Client: The target is a four helix bundle protein from Bacteroidota: MNSARNFRKYKVWQDAVDFATLVYEVTSKLPWFEKKGLCDQLQRAAVSISSNIAEGSAKPSDVEFAHFLDHSIGSAFEVETQLLIAKNVKYLTPELYQELLFKLEEIEKQLHGLSNTLRKENS

The starting binder is a nanobody: QVQLQESGGGLVQPGSSLRLSCAASGFSFRLYYMHWVRQAPGKGPEWVSIISLFSNIINYATSVKGRFSISRDNPSKTLYLQMNSLRPEDSAVYYCARQFPFVPPSGSVEALDYRGQGTQVTVSS

The two are predicted to dock like this:
Amino acid sequence: MNSARNFRKYKVWQDAVDFATLVYEVTSKLPWFEKKGLCDQLQRAAVSISSNIAEGSAKPSDVEFAHFLDHSIGSAFEVETQLLIAKNVKYLTPELYQELLFKLEEIEKQLHGLSNTLRKENS
Amino acid sequence: QVQLQESGGGLVQPGSSLRLSCAASGFSFRLYYMHWVRQAPGKGPEWVSIISLFSNIINYATSVKGRFSISRDNPSKTLYLQMNSLRPEDSAVYYCARQFPFVPPSGSVEALDYRGQGTQVTVSS
């Protein structure tokens, strides 16, 4: 039986959508030749964080939803890696990198919290 | 069109509080470090405070530390300065300024990007 979830009310989903939008703003400042390189990868990974929350919320069980949150966490780790690369090649200052990482880590904590809650209700 | 508009100043007695606002438009407010800077008559500009994109880095000039509190609300594109325990030496025109974080900061208050008219704060008995 499918649960009557409304993913639009999850703070983590709202924050992930906003973060993905921020990634689009940040990547628009990168060199044009990265459009198909680092920009594309960052954008896809950032969008996947929020997309997996929404998709997982439609799954019939809490365990299935938690598995999709694991995919969101994996996408967040991808973004984290790609932001570090962007800093290392001087596309981002260390300060801007730390700001973006701070926000991403807040999202990761929320994803872990929700995933743990879903698994505890079924254990 | 980049705009910064300061408000909330006034004439108050020593020990009073004021809350300044800085309304931003025409740019991606959340991508910018934001500053408060003040200028008294006949003096050069004095840096007051900085707040980072997500409010995780905040610093103050020693003259205001413990009395002033900077904050920002990124959804409403608004910067704030809560000023408590006001003193006559806090009298100045207060400006907000933005700092683009894709370049290293210059460290100079003159290099910040000012766009508003400022708001007058006068503290007198």
């Amino acid at each position: 039986m499918n649960s009557a979830r409304n993913f639009r009310k999850y703070k983590v989903w709202q924050d992930a959508v906003d973060f993905a939008t921020l990634v689009y703003e940040v990547t628009s400042k990168l060199p044009w030749f990265e459009k198909k390189g680092l920009c594309d990868q960052l954008q896809r990974a950032a969008v996947s964080i929020s997309s997996n929350i929404a998709e997982g919320s439609a799954k019939p069980s809490d365990v299935e939803f938690a598995h999709f949150l694991d995919h969101s966490i994996g996408s967040a780790f991808e973004v984290e890696t790609q932001l570090l690369i962007a800093k290392n090649v001087k596309y981002l200052t260390p300060e801007l990198y730390q700001e973006l990482l701070f926000k991403l880590e807040e999202i990761e904590k929320q994803l872990h919290g929700l995933s743990n809650t879903l698994r505890k209700e079924n254990s | 069109q980049v705009q910064l508009q300061e408000s909330g100043g006034g004439l108050v007695q020593p020990g009073s509080s004021l809350r300044l606002s800085c309304a931003a438009s025409g740019f991606s407010f959340r991508l910018y470090y934001m500053h408060w800077v003040r200028q008294a008559p006949g003096k050069g500009p004095e840096w007051v405070s900085i707040i980072s994109l997500f409010s995780n880095i905040i610093n103050y000039a020693t003259s205001v530390k413990g009395r002033f509190s900077i904050s920002r609300d990124n959804p409403s594109k608004t910067l704030y300065l809560q000023m408590n325990s006001l003193r006559p030496e806090d009298s100045a025109v207060y400006y907000c300024a933005r700092q683009f974080p894709f370049v290293p900061p210059s460290g100079s208050v003159e290099a910040l990007d000012y766009r508003g008219q400022g708001t007058q704060v006068t503290v007198s008995s």

Where is the site?

Consultant: It spans the target's helical residues Asp18, Thr21, Leu22, Glu25, Val26, Lys29, Glu95, Leu96, Glu99, Phe102 and Lys103, plus loop residues Leu30, Tyr91, Leu92 and Thr93. Every structure and effect described here is computed, not measured. Numbering runs sequentially along each chain rather than by an antibody scheme, and each mutant is compared with the incumbent, the best design so far.

Client: What does arginine in place of Ile57, in the binder's CDR2, do?

Consultant: The starting design cannot be placed reliably on the target, so the isoleucine's contacts are unknown. The mutant is predicted to bind better and becomes the incumbent. Arg57 just grazes target Gln98 and Glu99, and its positive charge may suit that acidic neighbourhood.

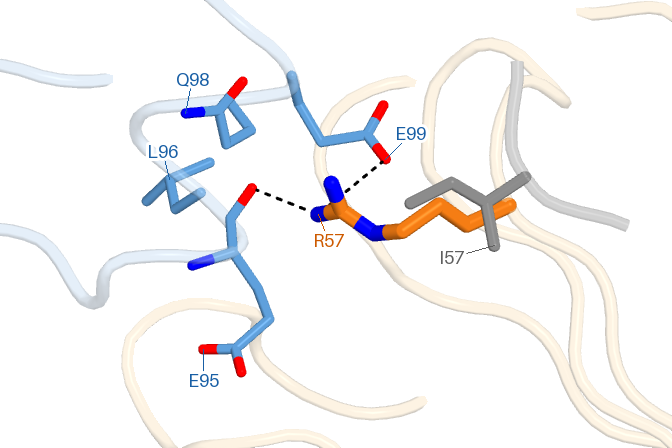
Arginine (orange) in place of binder Ile57 (gray), with target Glu95, Leu96, Gln98 and Glu99 in blue. Each close-up shows one of several predicted models, with close polar atoms joined by dashes; a bond that most other predictions lack is treated as absent in the text.

Client: And proline in place of Gly107, in CDR3?

Consultant: The glycine makes no lasting contact with the target. Predicted binding is better, so this edit is carried forward too. The proline makes none either, so contacts don't explain the gain; it may stiffen the loop in a useful shape.

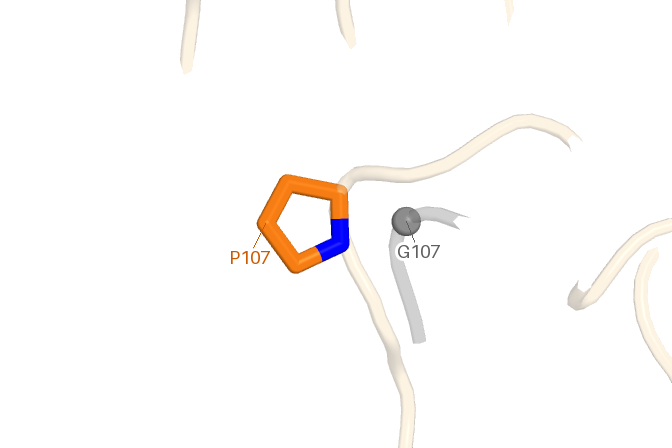
Proline in place of binder Gly107, with no target residue near enough to draw.

Client: What about methionine in place of the binder's Phe102?

Consultant: That CDR3 ring rests against target Val26, Lys29, Leu92 and Leu96. The mutant is predicted to bind far worse, and the incumbent stands. No dependable binding arrangement emerges. A flexible chain probably fills this largely hydrophobic patch less well than a broad ring.

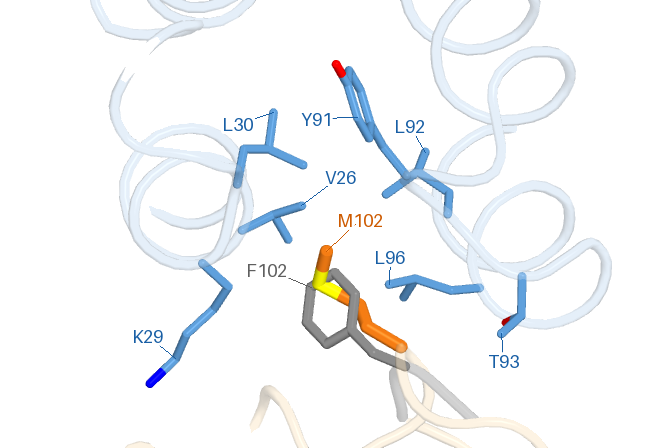
Methionine in place of binder Phe102, with target residues including Val26, Lys29, Leu92 and Leu96.

Client: How does glycine in place of Leu53 fare?

Consultant: This CDR2 leucine lies against target Glu99 and shares a backbone hydrogen bond with it. Binding is expected to be far worse, so leucine stays. The nanobody's position becomes uncertain, perhaps because glycine both removes the packing and loosens the backbone.

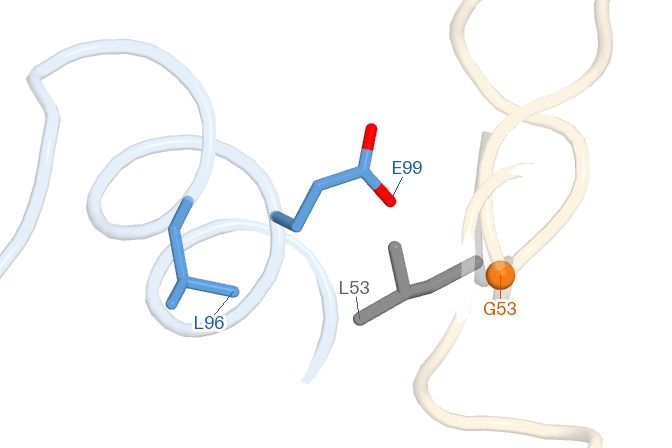
Glycine in place of binder Leu53, laid onto the incumbent's pose beside target Leu96 and Glu99.

Client: Suppose the binder has leucine in place of Phe102?

Consultant: This again replaces the ring touching target Val26, Lys29, Leu92 and Leu96. The prediction is far worse binding, with no trustworthy placement, and phenylalanine is kept. Taken with methionine, this suggests that hydrophobicity alone is not enough, and that size or flatness matters.

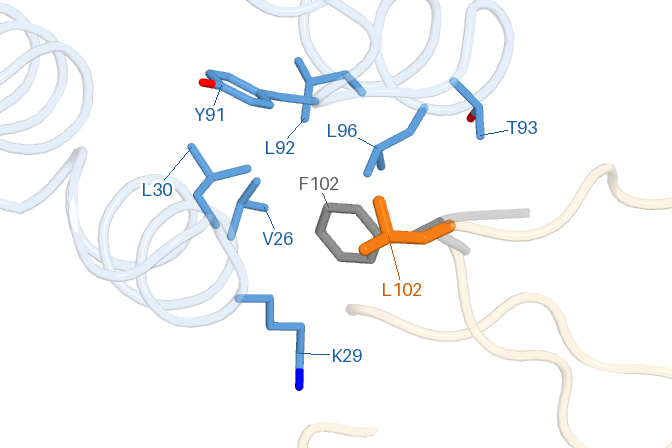
Leucine in place of binder Phe102, near target Val26, Lys29, Leu92 and Leu96.

Client: And histidine in place of Leu53, in CDR2?

Consultant: The leucine supplies packing and a backbone hydrogen bond at target Glu99. This mutant is predicted to bind far worse and is set aside. Its contacts cannot be read with confidence, but a polar, rigid ring may fit poorly where the aliphatic side chain sits.

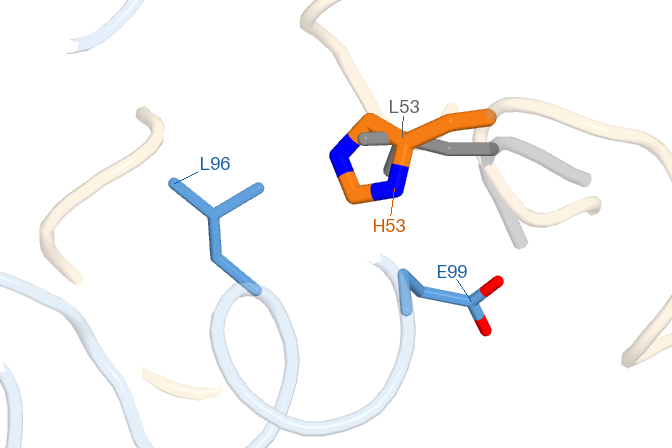
Histidine in place of binder Leu53, with target Leu96 and Glu99.

Client: What happens with alanine in place of Pro101?

Consultant: The proline, in CDR3, sits against target Leu96. The mutant is predicted to bind far better and takes over as incumbent. Alanine touches the same leucine, so that contact doesn't account for the difference. Losing proline's backbone constraint may let the loop seat the neighbouring binder Phe102 more comfortably.

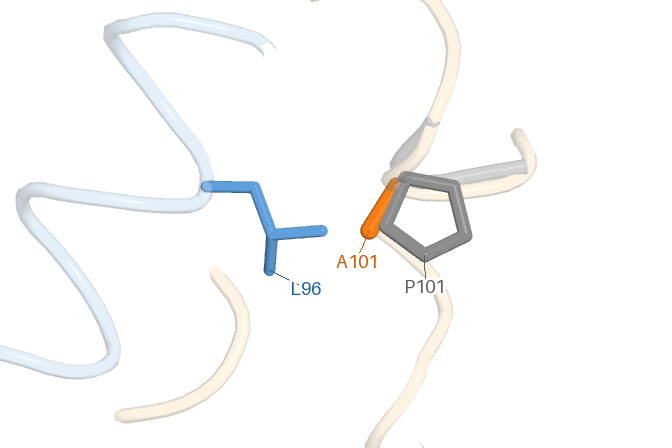
Alanine in place of binder Pro101, beside target Leu96.

Client: What about lysine in place of Tyr33, in CDR1?

Consultant: The tyrosine only brushes target Glu95 and Leu96. Modelled binding is worse, so the edit is dropped. Lysine keeps just a faint touch on Glu95. Elsewhere, binder Phe54 loses its backbone hydrogen bond to target Glu99, and binder Pro105 comes away from target Glu95. The cost may lie in these indirect shifts.

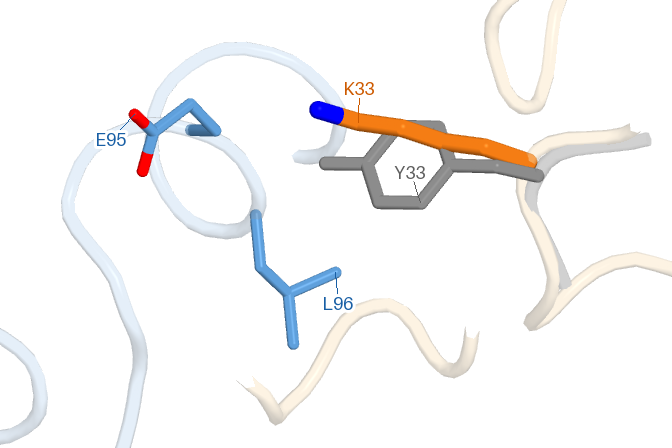
Lysine in place of binder Tyr33, with target Glu95 and Leu96.

Client: And lysine in place of Phe54?

Consultant: This CDR2 residue nestles among target Leu22, Glu99, Phe102 and Lys103, with that backbone hydrogen bond to Glu99. Far worse binding is predicted, leaving the incumbent unchanged. The mutant has no convincing position on the target, plausibly because a charged chain replaces a ring in a partly hydrophobic hollow.

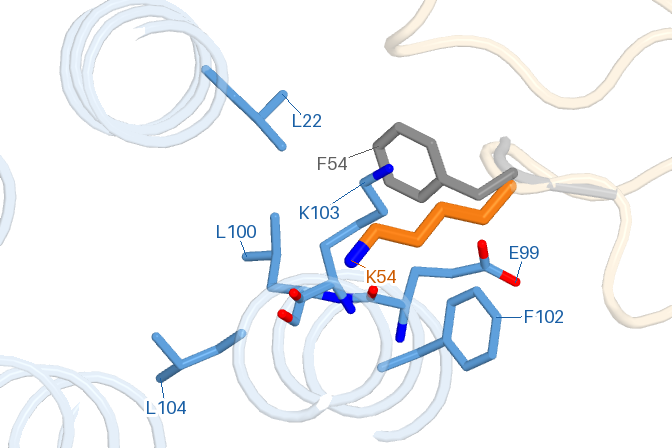
Lysine in place of binder Phe54, laid onto the incumbent's pose near target Leu22, Glu99, Phe102 and Lys103.

Client: How about serine in place of Ala101, in CDR3?

Consultant: The alanine leans on target Leu96. Predicted binding is about the same, and alanine stays. Serine keeps that contact, which fits the idea that a small residue free of proline's ring is sufficient here.

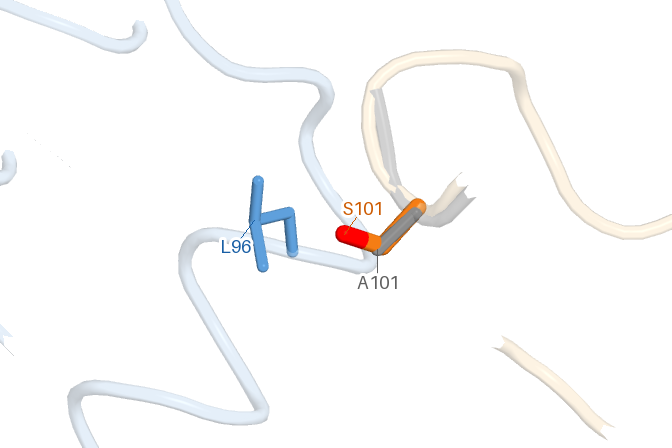
Serine in place of binder Ala101, beside target Leu96.

Client: What does arginine in place of Tyr33 do?

Consultant: The CDR1 tyrosine lightly touches target Glu95 and Leu96. Expected binding is essentially unchanged, so the incumbent holds. Arginine skims Glu95, while binder Ala101 gains a backbone hydrogen bond to target Thr93 and binder Pro104 loses its packing there. Those changes may cancel out. Since arginine is tolerated, positive charge alone seems not to explain the lysine result at this position.

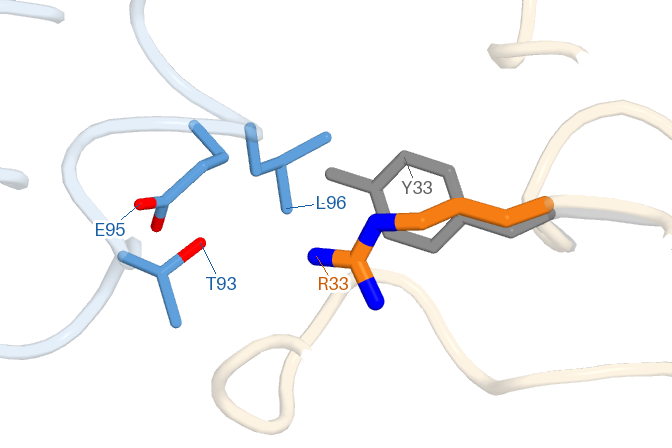
Arginine in place of binder Tyr33, with target Thr93, Glu95 and Leu96.

Client: And tyrosine in place of the binder's Phe54?

Consultant: The phenylalanine contacts target Leu22, Glu99, Phe102 and Lys103. The mutant is predicted to bind far worse and is not kept. Tyrosine retains the backbone hydrogen bond and the packing, except against Glu99. Binder Leu31 gains contact with target Leu22 and Val26, and binder Ser52 with target Glu99. These contacts don't readily explain so large a drop; the added hydroxyl may be awkward to accommodate.

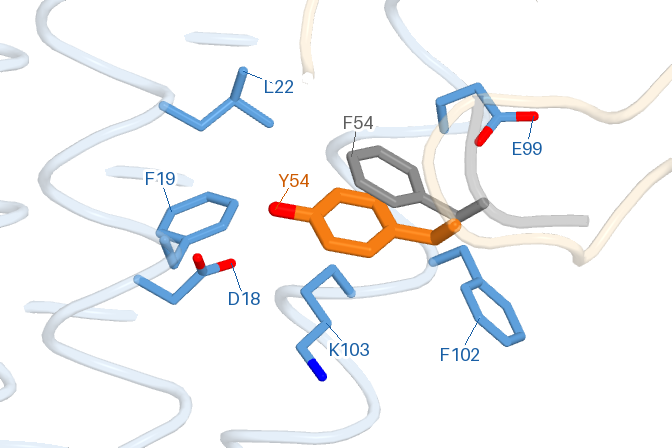
Tyrosine in place of binder Phe54, with target Asp18, Phe19, Leu22, Glu99, Phe102 and Lys103.

Client: What about phenylalanine in place of Leu112?

Consultant: This CDR3 leucine has no consistent contact with the target. Predicted binding hardly moves, and leucine remains. The ring finds no steady partner on the target either, which probably explains the indifference.

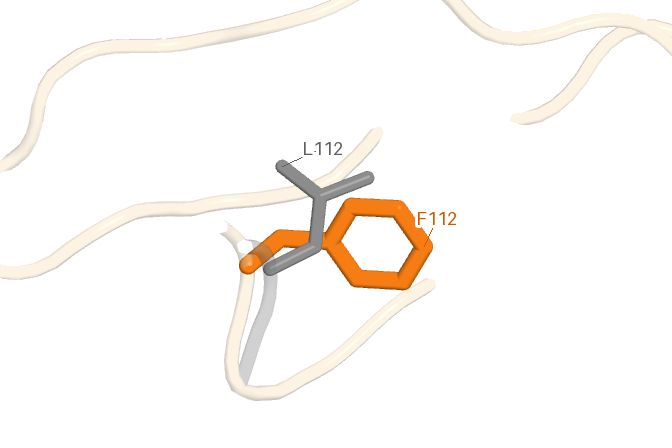
Phenylalanine in place of binder Leu112, with no target residue close enough to show.

Client: How does histidine in place of Phe54, in CDR2, compare?

Consultant: The original ring sits among target Leu22, Glu99, Phe102 and Lys103. Computed binding is far worse, so phenylalanine stays. The complex is too uncertain to give contacts. Histidine is aromatic, but likely too small and polar for this spot.

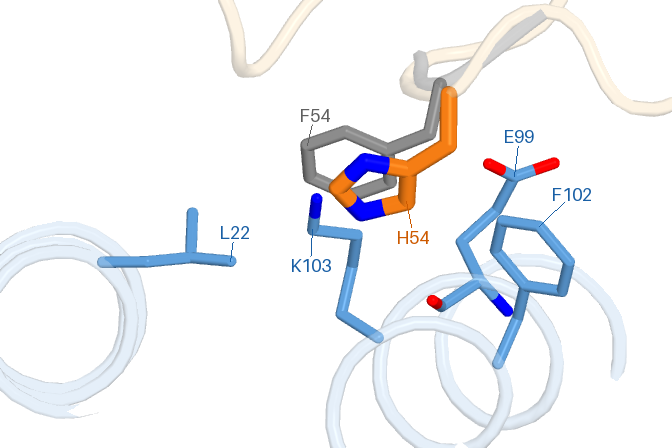
Histidine in place of binder Phe54, laid onto the incumbent's pose with target Leu22, Glu99, Phe102 and Lys103.

Client: And methionine in place of the binder's Phe54?

Consultant: The same contacts with target Leu22, Glu99, Phe102 and Lys103 are involved. This mutant is predicted to bind far worse, and the incumbent is retained. No reliable placement appears. Methionine is hydrophobic but has no ring, so the position seems to need both a flat shape and a nonpolar surface.

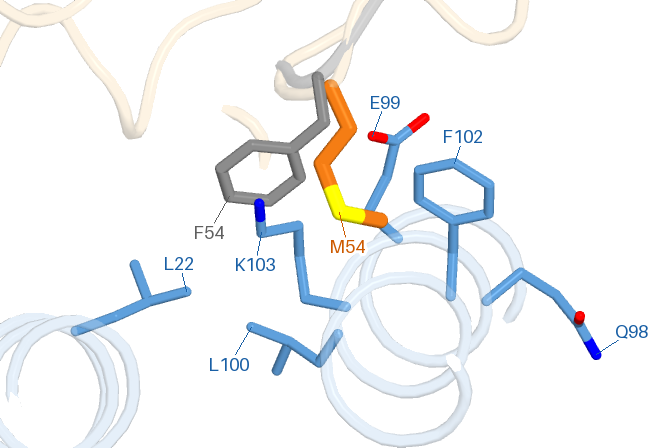
Methionine in place of binder Phe54, laid onto the incumbent's pose beside target Leu22, Glu99, Phe102 and Lys103.

Client: Which design ranks highest overall?

Consultant: The one with arginine in place of Ile57, proline in place of Gly107 and alanine in place of Pro101. It is predicted to bind far better than the start, with a confidently modelled interface. Its sequence is: QVQLQESGGGLVQPGSSLRLSCAASGFSFRLYYMHWVRQAPGKGPEWVSIISLFSNRINYATSVKGRFSISRDNPSKTLYLQMNSLRPEDSAVYYCARQFAFVPPSPSVEALDYRGQGTQVTVSS

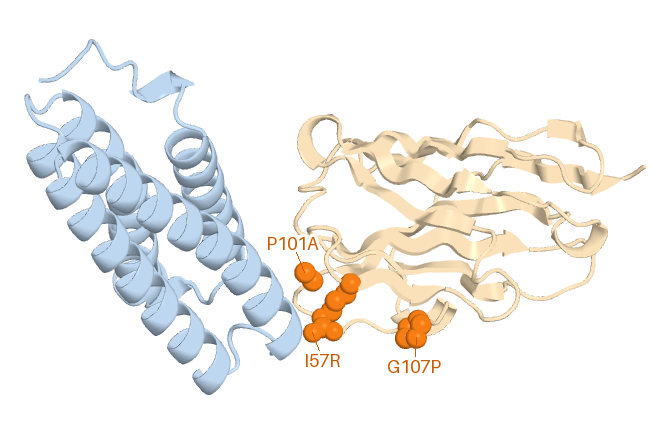
The whole final complex, with the target pale blue, the binder pale orange and the side chains that differ from the start as orange spheres.

Client: So what does this target want from a binder?

Consultant: The predictions favor two phenylalanine anchors on the binder: Phe54 against target Leu22, Glu99, Phe102 and Lys103, and Phe102 against target Val26, Lys29, Leu92 and Leu96. They also favor leucine at binder position 53, which joins Ser52 and Phe54 in hydrogen bonding to target Glu99. Binder Arg30 forms modelled salt bridges with target Asp18 and Glu25, though no mutant tests their worth.

Around that core, the preferred binder has arginine at 57, proline at 107 and a small residue, alanine or serine, at 101. Tyrosine or arginine serves at 33, and leucine or phenylalanine at 112. The predictions argue against proline at 101, lysine at 33, glycine or histidine at 53, and replacing either anchor, even with something as similar as tyrosine at 54 or leucine at 102.